Student: What surface does the binder cover on this target, the 3-hydroxyacyl-[acyl-carrier-protein] dehydratase FabZ from Planctomycetaceae?

Target sequence: MDQEQIKECIPHRDPFLWIDEVLELSENNIHATTYINPDLPVFQGHYPDFPIMPGVLQIEMALQAGAILISRKHALEADKVPVATRINNVKFKHMVRPGDTANVYVEVTERLKDTFYMTGKIVVDGQTCTRLDFAATATDSPG

Starting minibinder: SNEEEQYELALQLLILYRAMGRLMASGGSKKDARAVRKQARKILKRFPDNPDVVKYLTALLKAIDNGDFEQAYLELMMLIAAVGQ

Backbone model:
């Protein structure tokens, strides 16, 4: 799944679109990738010797991967979109740095009506850098 | 604790980040601009002693008022970088 297909699943657009490619997509699992471009504006405002990808944006990567999975594999009622409603158990184990390729894995662990419970992780070079639990609820599209 | 406060700030910044995304996607609609200002003011009220929050969100609000949404986005990126992890 390339970026054109990803844009059919979620409304996010540059500079807010974080998912470059979906490598695997099944009923309850997604594996997506994003390149951590050293030229991103967030690295201009950070003047340590070692710029790192902020945890907030890593969380956003997982949320977007989850939204793609739900949109493609879990039928929603017309005009409903998944909106994150809960984020918890966030653990930052290793840094994600400019130049890394982040592997984003999300699994749907349970669905209760319009609410999807998920786990997510960011993996770089075989190491889990970040993991979280989160939920998304299908809500009416703005209109 | 500081860890709990930083975690709460990160989540509030994520909410602001997503509101900013909607604002720029809508081409600057009044509804979405109001949502961004409301969330930015909420964060300012909750974290009034954080110098990075005050600096960057004050600049963000000024940029929104001037219709300069790219500048507002940059101010948000500077704050996100300053909060770090």
């Amino acid at each position: 799944m390339d970026q054109e297909q990803i844009k059919e699943c979620i409304p996010h657009r540059d500079p807010f679109l974080w998912i470059d490619e979906v490598l695997e997509l099944s009923e309850n699992n997604i594996h997506a990738t994003t390149y951590i471009n050293p030229d991103l504006p967030v690295f201009q405002g950070h003047y340590p010797d070692f710029p790192i990808m902020p945890g907030v944006l890593q969380i956003e990567m997982a949320l977007q991967a989850g939204a793609i999975l739900i949109s493609r594999k879990h039928a929603l009622e017309a005009d409903k979109v998944p909106v994150a409603t809960r984020i918890n158990n966030v653990k930052f184990k290793h840094m994600v740095r400019p130049g890394d390729t982040a592997n984003v894995y999300v699994e749907v662990t349970e669905r209760l009506k319009d609410t999807f419970y998920m786990t997510g992780k960011i993996v770089v070079d075989g190491q889990t850098c970040t993991r979280l639990d989160f939920a998304a609820t299908a809500t009416d599209s703005p209109g | 604790s500081n860890e709990e406060e930083q975690y709460e700030l990160a989540l509030q910044l994520l909410i602001l980040y997503r509101a900013m995304g909607r604002l720029m996607a809508s081409g600057g609609s009044k509804k979405d601009a109001r949502a961004v200002r409301k969330q930015a003011r909420k964060i300012l009220k909750r974290f009034p002693d954080n110098p990075d929050v005050v600096k960057y969100l004050t600049a963000l609000l000024k940029a929104i008022d001037n219709g300069d949404f790219e500048q507002a986005y940059l101010e948000l990126m500077m704050l996100i970088a300053a909060v770090g992890q």

Tutor: A largely nonpolar patch. Binder helix 1 runs across target F16, V56, E60 and I87, while helix 4 covers target P15, P41, V42 and P54. Our structures and outcomes all come from computation, not measurement. Each candidate carries substitutions in the binder and is compared with the template, the best design so far.

Student: Is predicted binding lower or higher after M24A, M78H and A81G?

Tutor: Much higher, so this becomes the template. In helix 1, A24 keeps methionine's contact with target F16. In helix 4, H78 grazes target G45 as well as P41 and Q44, and G81 trades alanine's packing against target V42 for light contacts with V42, H46 and P54. Binder Y73 gains a hydrogen bond to target P15's backbone. The helices may settle better, but no single substitution can take the credit.

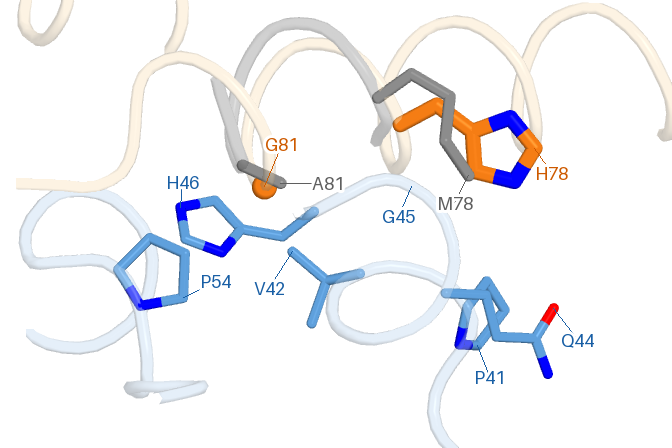
M78H and A81G near target P41, V42 and G45, with old side chains gray, new ones orange and target residues blue. The close-ups each come from a single predicted structure, whose polar contacts are dashed; some don't hold up in repeat predictions, and the text doesn't count them.

Student: Up, down or flat: predicted binding after Y17W and A24G?

Tutor: Sharply down. Tryptophan keeps tyrosine's contacts with target F16, L57 and E60, but touches W18 without the hydroxyl's hydrogen bond. G24 loses target F16, and glycine may loosen the helix. Either could be responsible.

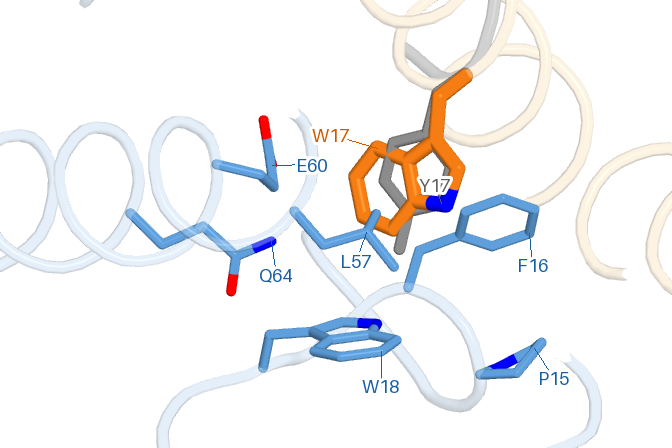
Y17W beside target F16, W18, L57 and E60.

Student: Is the Y17K, L74F, G81W candidate predicted to bind better, worse or the same?

Tutor: Far worse, with no reliable placement on the target, so the new contacts are unknown. Plausibly, lysine poorly replaces the ring against target F16 and L57, or the bulkier residues crowd target P41 and V42.

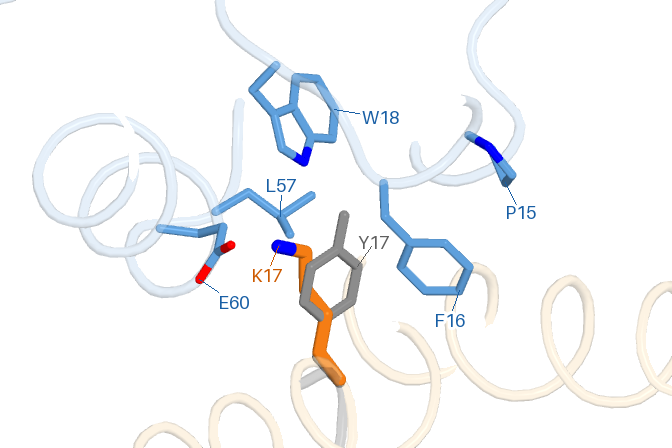
Y17K laid onto the earlier design's pose, near target F16, W18 and L57.

Student: Does modelled binding come out lower or higher with L14A and Y73T?

Tutor: Much lower. Leucine lies against target V56 and I59, whereas alanine only brushes V56. T73 keeps target F16 but loses P15, hydrogen bond included. Both substitutions remove nonpolar surface, the likely cost.

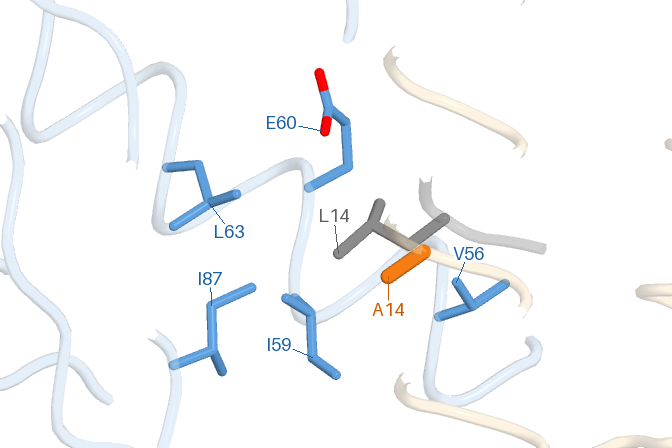
L14A near target V56 and I59.

Student: Up, down or flat for Y7M, in the predictions?

Tutor: Up, giving a new template. At the start of helix 1, tyrosine contacts target V90, while methionine reaches F92 too. Its flexible, nonpolar chain seems to suit that pair, even though binder Y73's hydrogen bond disappears.

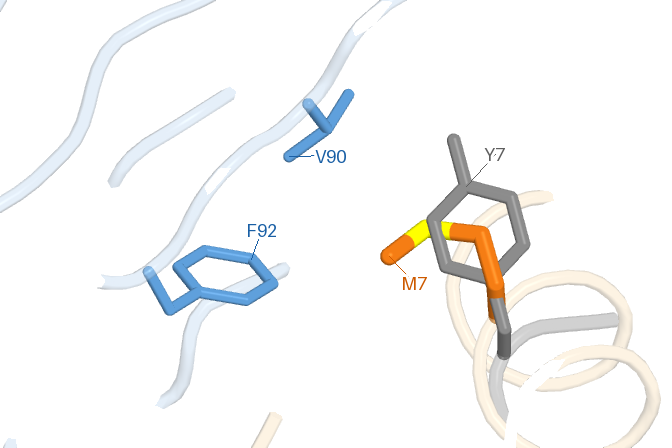
Y7M beside target V90 and F92.

Student: Should we expect better, worse or the same binding from M7K with Y73I?

Tutor: Far worse. Charged K7 loses target V90 and F92, probably a poor match for their nonpolar surface. I73 still touches target P15 and F16, but without a ring. Their effects can't be separated here.

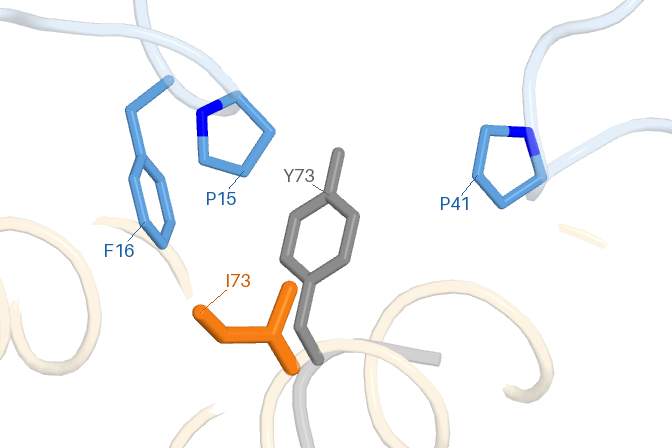
Y73I near target P15 and F16.

Student: Is computed binding lower or higher after K55R?

Tutor: Neither; essentially the same, so the template stays. This helix 3 lysine only skims target H46, and arginine finds no lasting partner. The position looks peripheral.

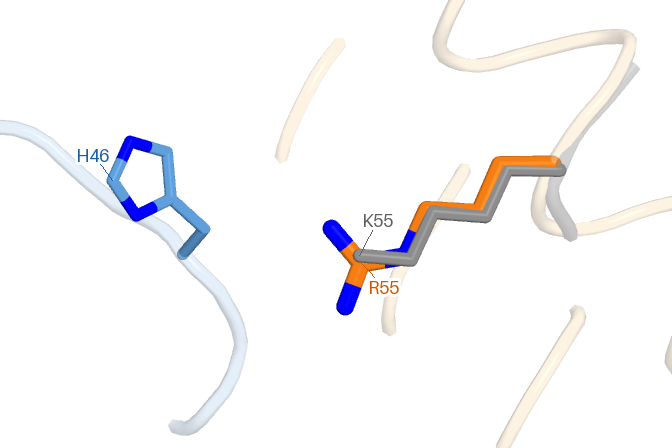
K55R near target H46.

Student: Which way does the prediction go with Q6R and L14V?

Tutor: It stays flat. Neither residue at binder position 6 engages the target. V14 keeps target V56 and exchanges E60 for I59, so a smaller branched side chain apparently suffices.

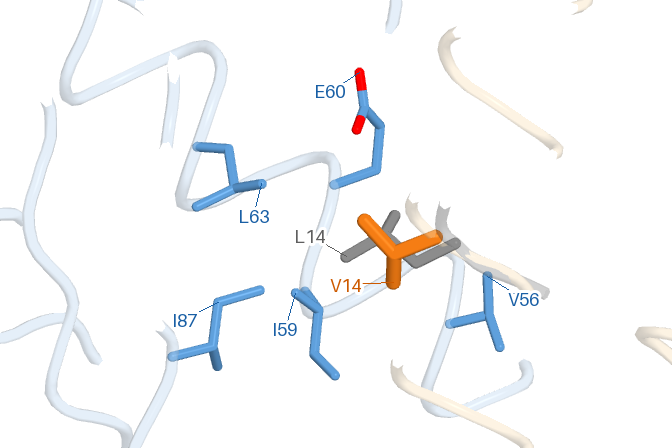
L14V near target V56, I59 and E60.

Student: Is the A10I, A24M candidate modelled as better, worse or the same?

Tutor: Better, and both substitutions enter the template. In helix 1, alanine at 10 hardly reaches target V56, while isoleucine rests against V56 and F92. The restored M24 contacts target F16, as alanine does, and binder Q85 gains a hydrogen bond to target Q58. Filling space at 10 is a plausible cause, though not an isolated one.

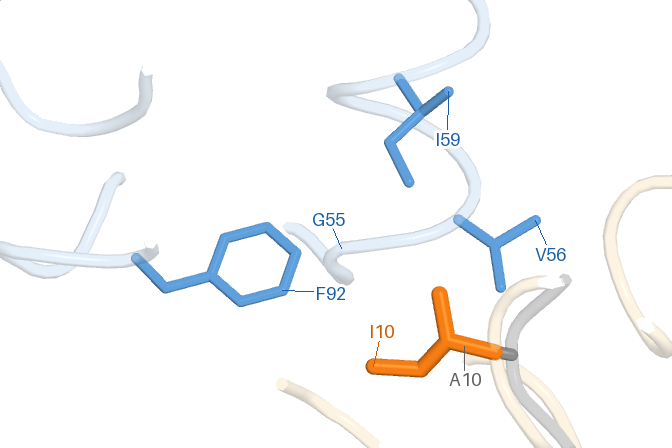
A10I beside target V56 and F92.

Student: Is expected binding lower or higher after Y73L?

Tutor: Much lower. Leucine keeps target F16 but loses P15, and neighboring binder residues L74 and M77 lose target P41. With threonine and isoleucine also appearing in poor candidates, I infer that a broad ring helps seat helix 4.

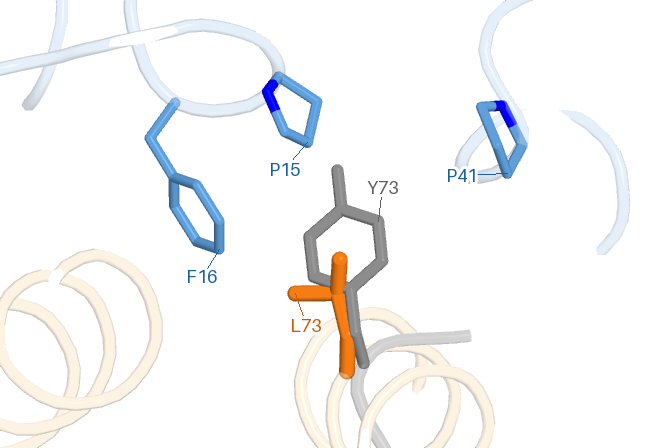
Y73L near target P15, F16 and P41.

Student: Does G81R send predicted binding up, down or nowhere?

Tutor: Down. Where glycine just brushes target V42 and P54, arginine hydrogen-bonds to V42's backbone and leans on Y47. However, binder M7 and I10 lose target F92, and binder R18 loses its salt bridge to target E60. The long side chain seems to shift the whole binder.

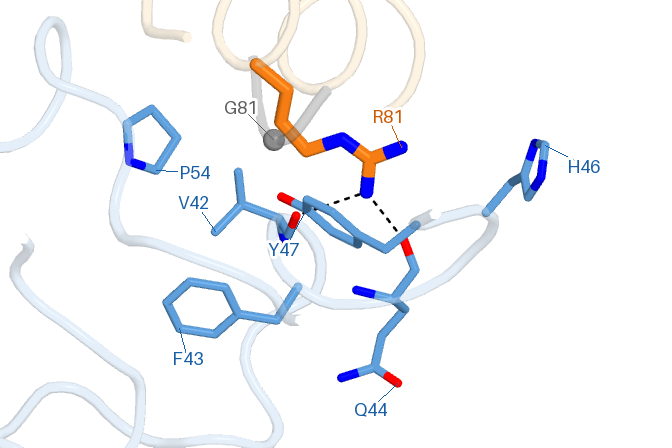
G81R near target V42, Y47 and P54.

Student: With L74D and I80L, is the prediction better, worse or the same?

Tutor: About the same, and neither is kept. D74 gives up target P41, while L80 loses target V42 but retains P54, V56 and L57. The contacts lost from helix 4 appear dispensable.

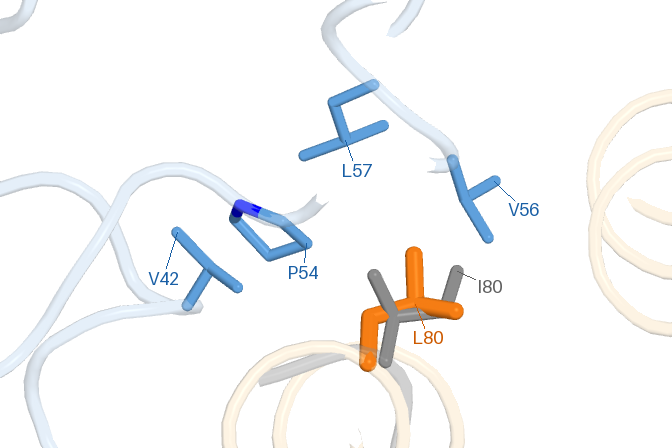
I80L near target V42, P54, V56 and L57.

Student: Lower or higher predicted binding after L14P, Y17V and Q85I?

Tutor: Much lower, and no dependable binding arrangement emerges. Proline probably disrupts helix 1 over target V56. Valine lacks the hydroxyl that bonds to target W18, and isoleucine lacks the amide that bonds to target Q58. Any of these might contribute.

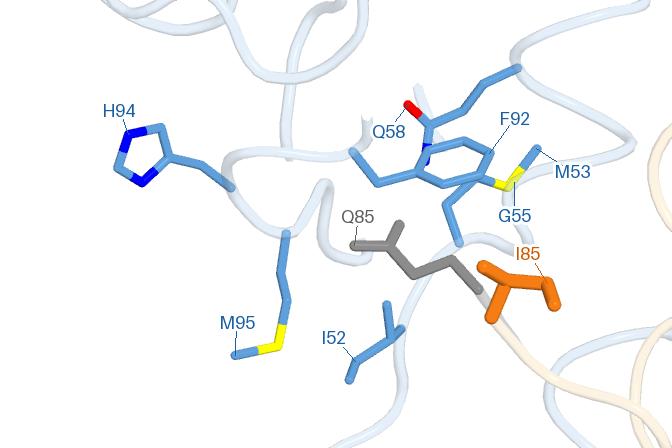
Q85I near target I52, Q58 and F92.

Student: Up, down or flat: modelled binding after A82E and Q85D?

Tutor: Steeply down. Position 82 in helix 4 shifts its faint contact from target Y47 to H46. At the binder's tail, D85 hydrogen-bonds to target H46 and Y47, abandoning glutamine's partners I52, Q58 and F92. Binder M7 and I10 lose target F92 too, so the new bonds may come at the expense of nonpolar packing.

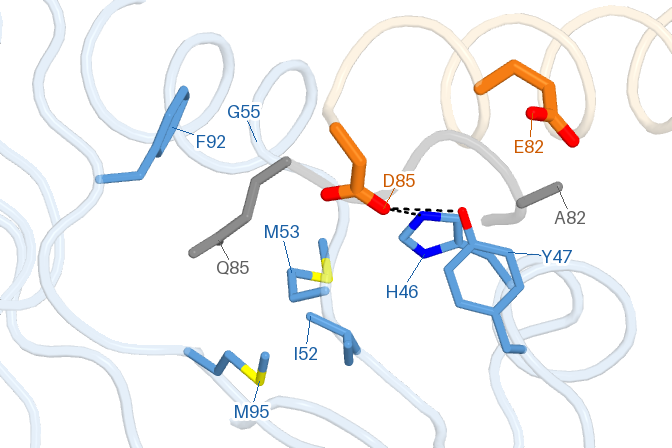
Q85D and A82E near target H46, Y47, I52 and F92.

Student: Is Y73W expected to bind better, worse or the same?

Tutor: The same, so tyrosine stays. Tryptophan keeps target P15 and F16 and adds P41. That supports the idea that the ring matters more than the hydroxyl.

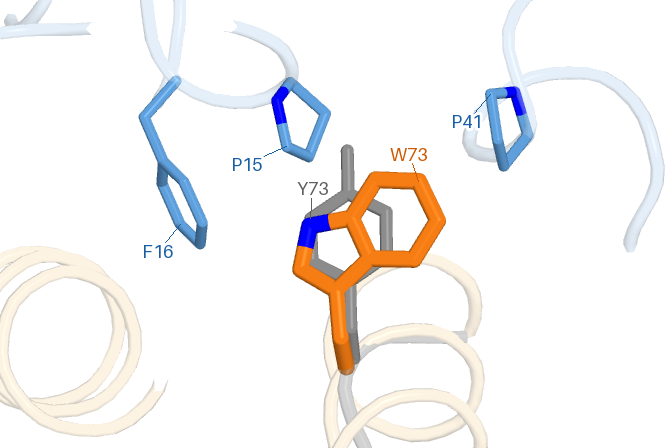
Y73W beside target P15, F16 and P41.

Student: Do R18Q and G81A leave computed binding lower or higher?

Tutor: Neither; it hardly moves. In helix 1, Q18 replaces the salt bridge to target E60 with a hydrogen bond, and A81 makes fuller contact than glycine with target V42. A neutral partner and an extra methyl seem tolerable together.

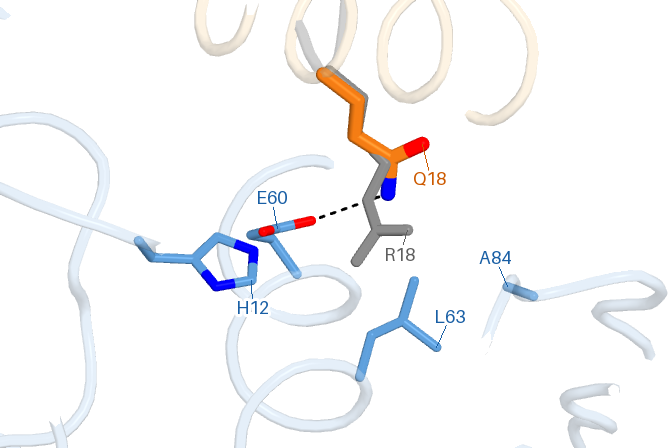
R18Q near target E60.

Student: And is predicted binding up, down or flat after Y56L and M77Q?

Tutor: Far down. In binder helix 3, L56 loses tyrosine's slight contact with target H46. Q77 hydrogen-bonds to target V42's backbone but loses methionine's contact with P41. Helix 1 also loses target F92 and its salt bridge to E60. A polar group may suit this nonpolar spot poorly, though Y56L could contribute.

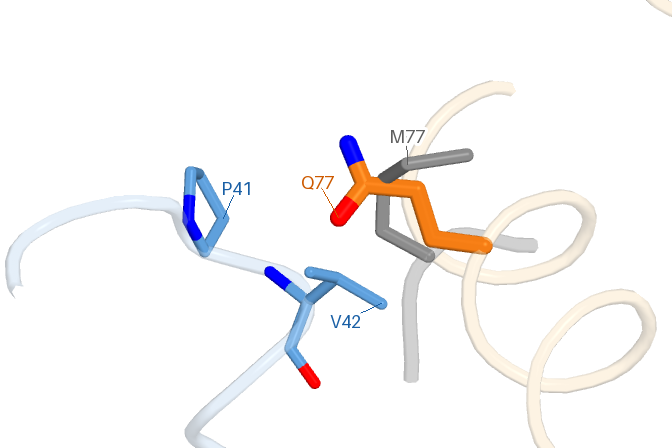
M77Q beside target P41 and V42.

Student: Which design comes out best overall?

Tutor: The template carrying Y7M, A10I, M78H and A81G, with position 24 back at methionine. Its modelled interface is confident, and it is predicted to bind far better than the start.

Final sequence: SNEEEQMELILQLLILYRAMGRLMASGGSKKDARAVRKQARKILKRFPDNPDVVKYLTALLKAIDNGDFEQAYLELMHLIGAVGQ

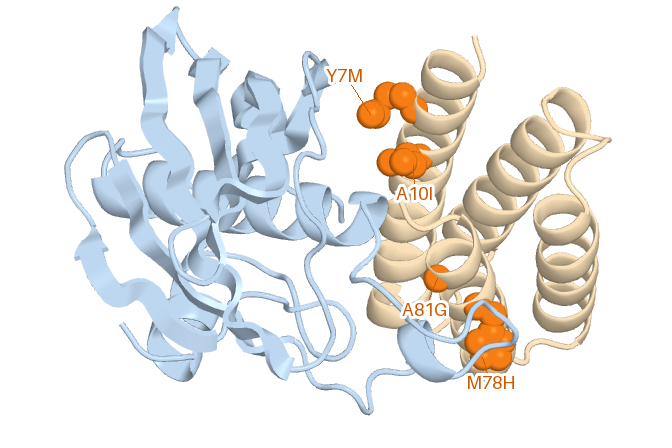
The final complex, with the target pale blue, the binder pale orange and side chains that differ from the start as orange spheres.

Student: What does this target want from a binder?

Tutor: The predictions favor broad nonpolar coverage by both helices. On helix 1, that means methionine at 7 and isoleucine at 10 around target F92, and leucine or valine at 14 against target V56. Y17 covers target F16 and bonds to W18, while arginine or glutamine at 18 pairs with target E60.

On helix 4, they favor an aromatic ring at 73 over target P15 and F16, methionine at 77 against target P41 and V42, isoleucine or leucine at 80, and glycine or alanine at 81. At the tail, Q85 reaches target Q58. Several of these preferences rest on combined substitutions and remain tentative.

The predictions most directly disfavor leucine at 73 and arginine at 81. They also suggest avoiding proline within helix 1, charge at 7, and new hydrogen bonds that come at the price of the packing around target F92.